# Editing a minibinder against an Enterococcus LytTR-type domain

The binder covers a surface of strands and connecting loops on an HTH LytTR-type domain-containing protein from Enterococcus. Exposed methionines and aromatic rings lie here beside charged and polar side chains.

Target sequence: MRIVFKKNTQIKELSITVEKASKDEEVDQLLCYLNDYAQNEKILTIEKEGEIYKLPFVEILWIEVMGDYTSIYTDTTSLRVRKTLQSIEAKLPTNQFVRTSRHTLVNINKIKKIESSFSGTMSAILLNNQMIHVSRKYWQNMKQRILAND

Starting minibinder, 93 residues: PPSPAQRRAALAELAAVRRVFERRKARMAAAAGSEEDEEDLEDFIYWFFRAREYILELIRQGDFRRAFRAMRVYRDALLRGGDLERDFYDMTQ

Modelled complex:
């Protein structure tokens, strides 16, 4: 097996090409492993009260800690867990989720717009029209992440 | 159907609550001397805006009873230095 990294500034996403004379059992097993890897990077897995929840990253709008609990908000529901925001953040892709305050993580792909609020602060408006206050301390990093992601 | 007069009254009260918030924010900012003070200020701002969005949604839905109750709780907390996070949790649990 030969593995080569090729730098290509024209592509923004990781691309994997598997080449062989025919698609045999070795190729099938490798593709299965690569597909499982890609699916795990697209899903947040959370244990709550002995149950396992699987939340696709694309369904998550934002995440908020309040007291000892963290709520994960999607378009249709929320999952409230006794886990720290930091522990959940560690399971999320850093190119898709950004801190907006000590209390919040936001899915960059779910932001409709960012506007100024009164008192010189910023607000992120999500696709479901939820408004998320952006703390002054977090604004510059958030702005850089949003602009770089395009 | 939601009353236009009640909606106007609710928005006016929210504007009054905002003025109390701005005065307290200014005092906290002027008195801030440490990183802990700055973090307390950012938490104060976060929970005020979080509550404001909840109140605005109640007003949009025409739930003026809950909107005025929430504004009363927050005005009182802002005047006496209450815990805005705790008040928000208690209102929305």
């Amino acid at each position: 097996m030969r593995i080569v990294f090729k730098k290509n500034t024209q592509i923004k996403e990781l691309s994997i090409t598997v080449e062989k004379a025919s698609k045999d059992e070795e190729v099938d097993q490798l593709l299965c492993y690569l597909n499982d890897y890609a699916q795990n990077e697209k899903i947040l897995t959370i244990e709550k009260e002995g149950e396992i929840y699987k939340l696709p990253f694309v369904e998550i709008l934002w995440i908020e800690v309040m007291g000892d609990y963290t709520s994960i908000y999607t378009d249709t529901t929320s999952l409230r867990v006794r886990k720290t925001l930091q522990s959940i953040e560690a399971k999320l892709p850093t190119n898709q989720f950004v801190r907006t305050s000590r209390h919040t993580l936001v899915n960059i792909n779910k932001i409709k717009k960012i506007e100024s609020s009164f008192s010189g602060t910023m607000s992120a408006i999500l696709l479901n029209n939820q408004m998320i206050h952006v703390s002054r301390k977090y604004w510059q990093n958030m702005k850089q992440r949003i602009l770089a992601n395009d | 159907p939601p009353s236009p007069a009640q909606r106007r009254a609710a928005l006016a009260e929210l504007a009054a609550v905002r003025r109390v918030f701005e005065r307290r924010k200014a005092r906290m900012a002027a008195a801030a001397g440490s990183e802990e003070d700055e973090e307390d200020l950012e938490d104060f701002i976060y929970w005020f805006f979080r509550a404001r969005e909840y109140i605005l949604e109640l007003i949009r839905q025409g739930d003026f009873r809950r909107a005025f109750r929430a504004m009363r709780v927050y005005r009182d907390a802002l005047l006496r230095g209450g815990d805005l996070e705790r008040d928000f949790y208690d209102m929305t649990q």

Every structure here, and every gain, loss or tie, is computed rather than measured.

At the start, the binder's helix 2 lies across target Glu64, Arg102, His103 and His133. Helix 1 meets the target loop carrying Phe118 and Ser119, while helix 4 covers target Met66. Each candidate is made from the best design so far, the incumbent, and compared with it. Edits always name binder residues.

## 1. What does Glu85Lys do in helix 4?

Glu85Lys is predicted to weaken binding. The glutamate rests against target Met66 and hydrogen-bonds to the backbone of Gly67. The lysine instead forms a salt bridge with target Glu64, and the binder sits differently. The new charge pair apparently does not make up for the old arrangement, and the starting design stays.

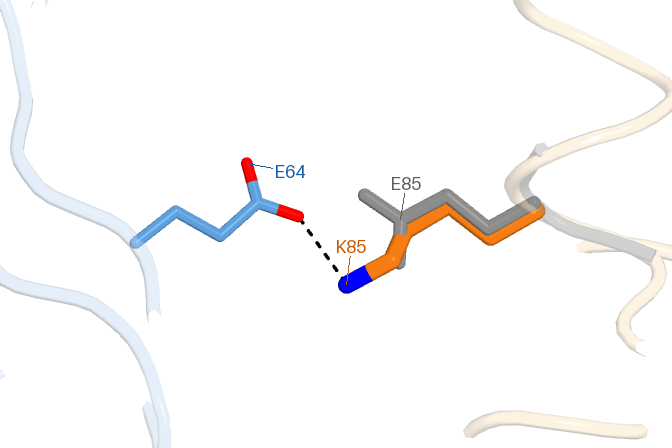
Glu85Lys near target Glu64, with the old binder laid onto the new pose, the old side chain gray, the new one orange and the target's residue blue. Throughout, dashed lines are the polar contacts of just the one model drawn; some don't hold up in repeat predictions, and the text doesn't count them.

## 2. How does Glu53Asn fare in helix 2?

This candidate ranks about level with the incumbent and is set aside. The shorter, neutral asparagine only grazes target Met131, where the glutamate made steady contact. Binder Glu22 and Ile45 also lose their packing against target Phe118 and His133, respectively, so these contacts seem dispensable.

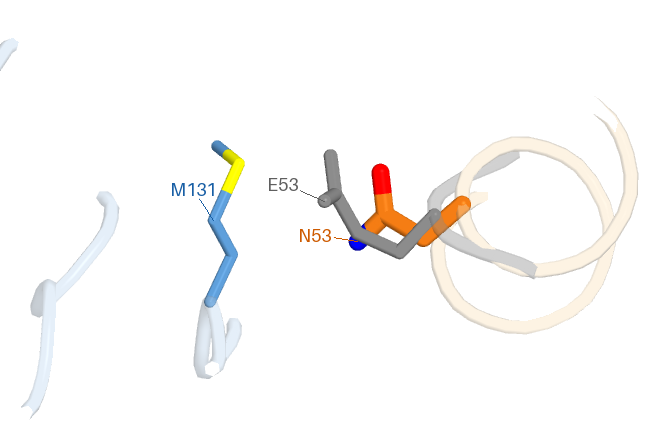
Glu53Asn beside target Met131.

## 3. What follows from Tyr89Glu in helix 4?

Tyr89Glu is predicted to strengthen binding, and this candidate becomes the incumbent. The glutamate keeps the tyrosine's contact with target Met66 and adds a salt bridge to target Arg80. Its methylene groups can lie against methionine while its carboxylate meets arginine, which plausibly explains the gain.

Elsewhere, binder Gln93 reaches target Met66 and binder Phe49 reaches target Ile132, while binder Glu22 loses its hydrogen bond to target Ser119.

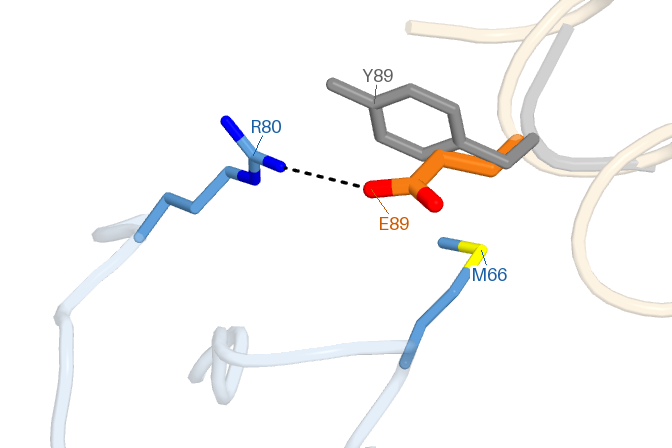
Tyr89Glu with target Met66 and Arg80.

## 4. How does Arg52Tyr + Thr92Ile compare?

The pair leaves the ranking essentially unchanged, and neither edit is kept. In helix 2, tyrosine lies against target Phe118 as arginine did. In helix 4, the threonine had no lasting contact, and isoleucine only brushes target Met66, so its added nonpolar surface probably goes largely unused.

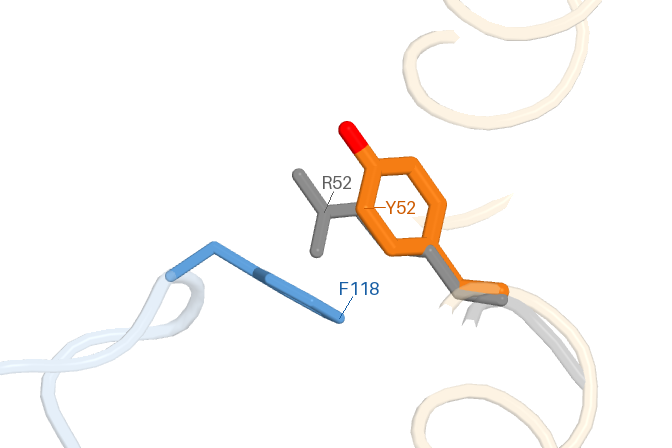
Arg52Tyr beside target Phe118.

## 5. What happens with Phe49Ala + Arg52Tyr?

Predicted binding holds about steady, and the incumbent stays. The helix 2 phenylalanine touches target Met131, Ile132 and His133, whereas alanine touches Phe118 and His133. Binder Tyr52 again meets target Phe118. New contacts nearby, including a hydrogen bond from binder Trp47 to target His103, may offset the missing ring.

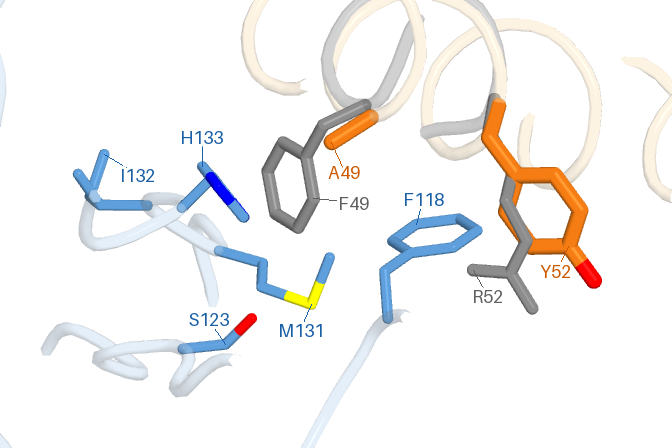
Phe49Ala + Arg52Tyr among target Phe118, Met131, Ile132 and His133.

## 6. What is the effect of Arg50Lys in helix 2?

Arg50Lys ranks far worse and is dropped. Both side chains form a salt bridge with target Glu64, so charge alone does not explain the result. Farther away, binder Glu89 loses its bridge to target Arg80, and binder Gln93 leaves target Met66. Arginine's broad, flat guanidinium group may hold a geometry that lysine's amine cannot.

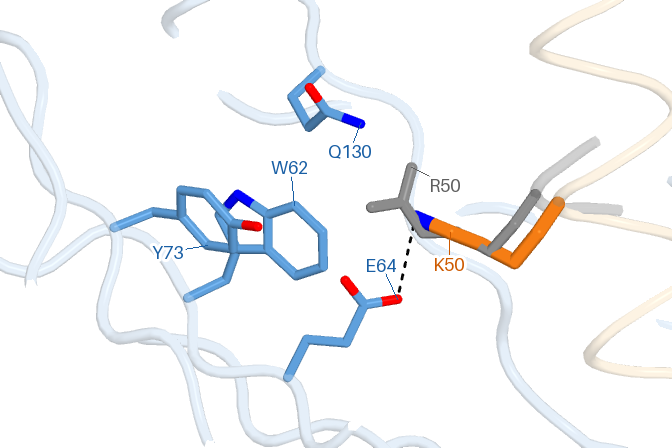
Arg50Lys with target Trp62, Glu64, Tyr73 and Gln130.

## 7. Where does Glu22Val + Arg50His rank?

It ranks far worse than the incumbent, which stays. The binder cannot be placed reliably, so its new contacts are unknown. Previously, Glu22 in helix 1 only skimmed target Phe118, while binder Arg50 paired with target Glu64. A shorter, mostly neutral histidine would probably lose that pairing, although the two edits cannot be separated here.

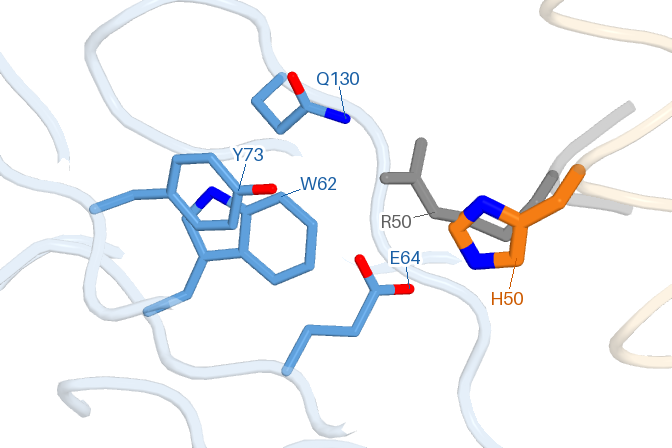
Arg50His with target Trp62, Glu64, Tyr73 and Gln130.

## 8. What comes of Lys25Pro + Glu42Ile?

These edits are predicted to weaken binding greatly, leave no dependable pose, and are discarded. In the incumbent, Lys25 hydrogen-bonds to the backbone of target Ser119, and Glu42 in helix 2 lies against target Arg102 while hydrogen-bonding to Ser135. Neither new side chain can make such bonds, and proline may also distort helix 1. Either edit could be responsible.

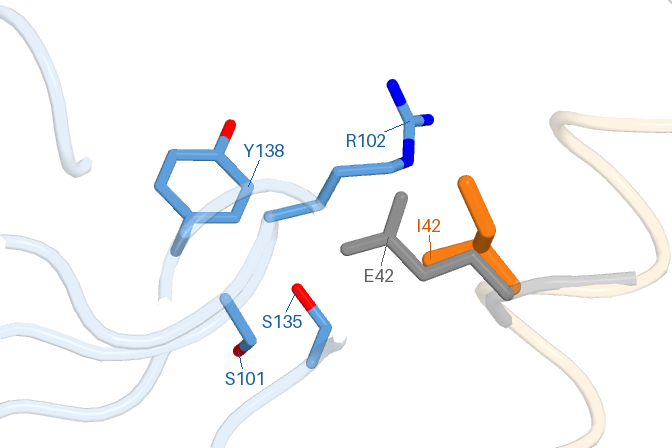
Glu42Ile laid onto the earlier design's pose, near target Ser101, Arg102, Ser135 and Tyr138.

## 9. How does Glu39Gln + Glu53Ala fare in helix 2?

The candidate ranks better, so both edits join Tyr89Glu in the incumbent. Glutamine stays against target Arg102 but replaces the salt bridge with a hydrogen bond. Alanine gives up most of the glutamate's contact with target Met131.

Binder Glu22 regains its hydrogen bond to target Ser119, and binder Asp43 and Trp47 settle against target His103 and Glu64, respectively, while binder Phe49 leaves target Met131 and Ile132. Shedding two negative charges may let this acidic helix seat more comfortably, but neither edit can take the credit alone.

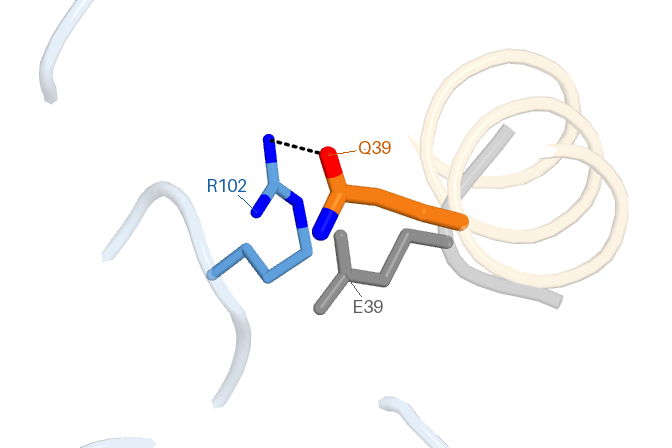
Glu39Gln beside target Arg102.

## 10. What does Glu42Gln + Arg52Met do?

Much weaker binding is predicted, and the incumbent stands. The original residues meet target Arg102 and Ser135 from position 42 and target Phe118 from position 52, but the candidate has no trustworthy pose to compare. Glutamine keeps glutamate's size without its charge, so lost attraction to Arg102 is one possible cause. The methionine may contribute too.

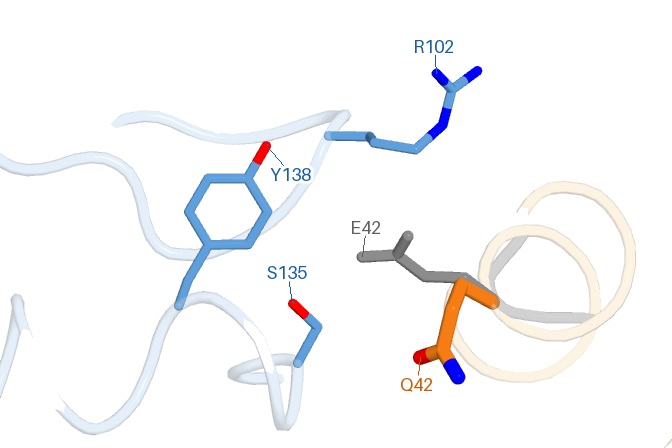
Glu42Gln laid onto the earlier design's pose, near target Arg102, Ser135 and Tyr138.

## 11. How does Glu42Met + Leu56Ile compare?

This helix 2 pair ranks far worse, with its placement uncertain, and is not kept. Methionine lacks the carboxylate that bonded to target Ser135. Isoleucine, branched close to the backbone, may suit the helix less than the leucine that touched target Met131. Their separate effects are unknown.

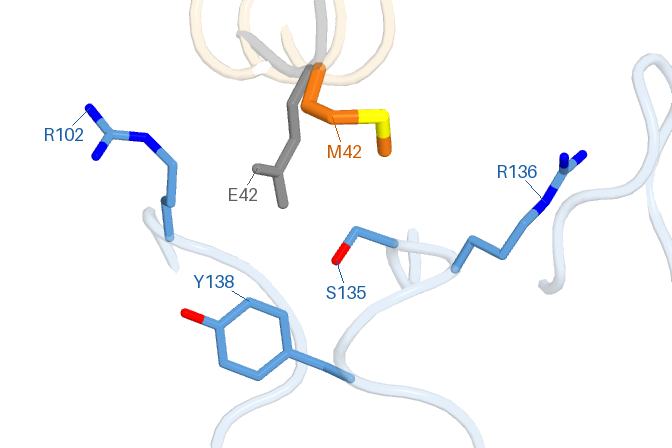
Glu42Met laid onto the earlier design's pose, near target Arg102, Ser135, Arg136 and Tyr138.

## 12. What happens with Glu42Asn alone?

Glu42Asn is predicted to weaken binding sharply and is rejected. Again no reliable pose emerges, and this time a single edit accounts for it. Asparagine is polar but shorter and uncharged, which suggests that the site between target Arg102 and Ser135 needs glutamate's reach, its charge, or both. That reading also fits the isoleucine, glutamine and methionine candidates.

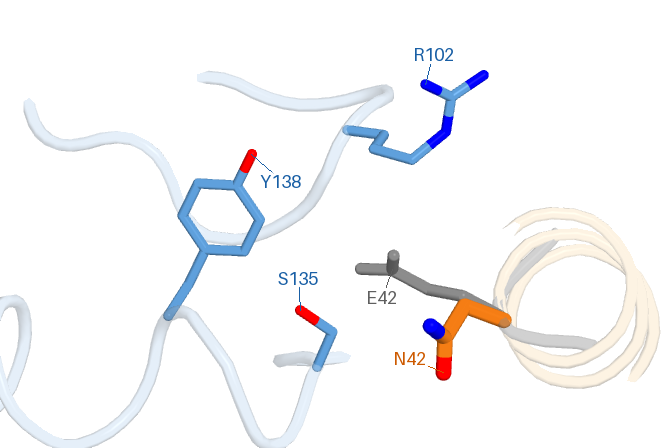
Glu42Asn laid onto the earlier design's pose, near target Arg102, Ser135 and Tyr138.

## 13. What follows from Arg52Glu + Glu85Asp?

The ranking is far worse, so neither edit carries forward. Binder position 52 still touches target Phe118 despite its reversed charge. The aspartate, apparently too short, loses the hydrogen bond to the target's Gly67 backbone. Binder Glu22 and Lys25 also lose their bonds to target Ser119. Both helices flanking helix 2 thus give up contacts, and either edit may contribute.

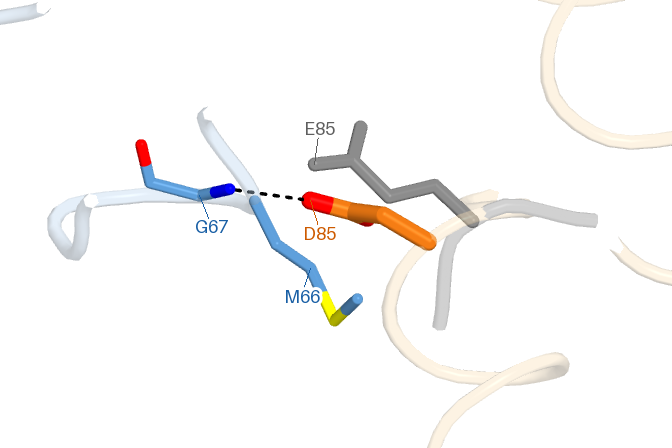
Glu85Asp with target Met66 and Gly67.

## 14. Where does Glu22Gln + Gln39Glu rank?

It roughly ties with the incumbent, which is retained. Binder Gln22 loses the hydrogen bond to target Ser119 and scarcely reaches Phe118, while binder Glu39 restores the salt bridge to target Arg102. Position 39 seems to accept either side chain, although opposing effects of the two edits could be cancelling.

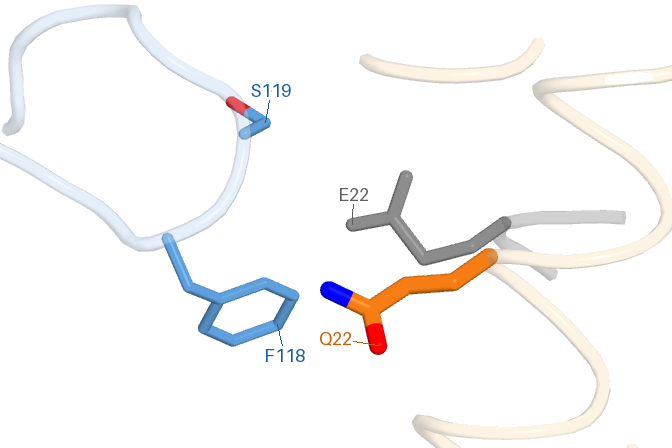
Glu22Gln with target Phe118 and Ser119.

## 15. What is the effect of Glu85Leu?

Glu85Leu is predicted to weaken binding substantially and is dropped. Leucine nestles against target Met66, but its side chain cannot hydrogen-bond to the Gly67 backbone. Hydrogen bonds from helix 1 to target Ser119 are also lost, as is binder Glu42's packing against target Arg102. Together with the lysine and aspartate candidates, this suggests that the Gly67 bond helps position the whole binder.

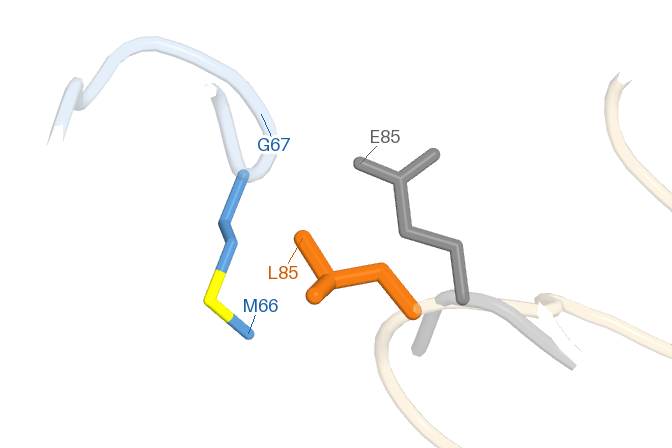
Glu85Leu with target Met66 and Gly67.

## What this target wants from a binder

The best design carries Glu39Gln + Glu53Ala + Tyr89Glu. It ranks far better than the start, and its interface is predicted with confidence.

Final sequence: PPSPAQRRAALAELAAVRRVFERRKARMAAAAGSEEDEQDLEDFIYWFFRARAYILELIRQGDFRRAFRAMRVYRDALLRGGDLERDFEDMTQ

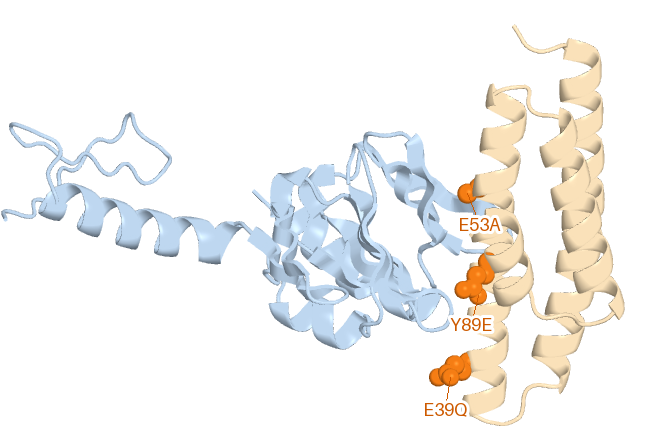
The whole final complex, with the target pale blue, the binder pale orange and the side chains that differ from the start as orange spheres.

The predictions favor charged side chains of particular length and shape. Single edits support binder Glu42 at target Arg102 and Ser135, binder Arg50 at target Glu64, binder Glu85 at the target's Gly67 backbone, and binder Glu89 at target Arg80.

Around these, the modelled interface uses aromatic packing: binder Phe21 and Phe48 on target Phe118, binder Tyr46 and Trp47 around target His103, and binder Phe88 on target Met66. These residues were never edited, so their importance is inferred from contacts alone. Binder positions 39, 49 and 53 appear more forgiving, with neutral Gln39 and small Ala53 favored as a pair, and position 52 appears to accept tyrosine.

The predictions argue against replacing binder Glu42 with a neutral residue, treating lysine as equivalent to Arg50, or trading Glu85's hydrogen bond for nonpolar packing or a different salt bridge.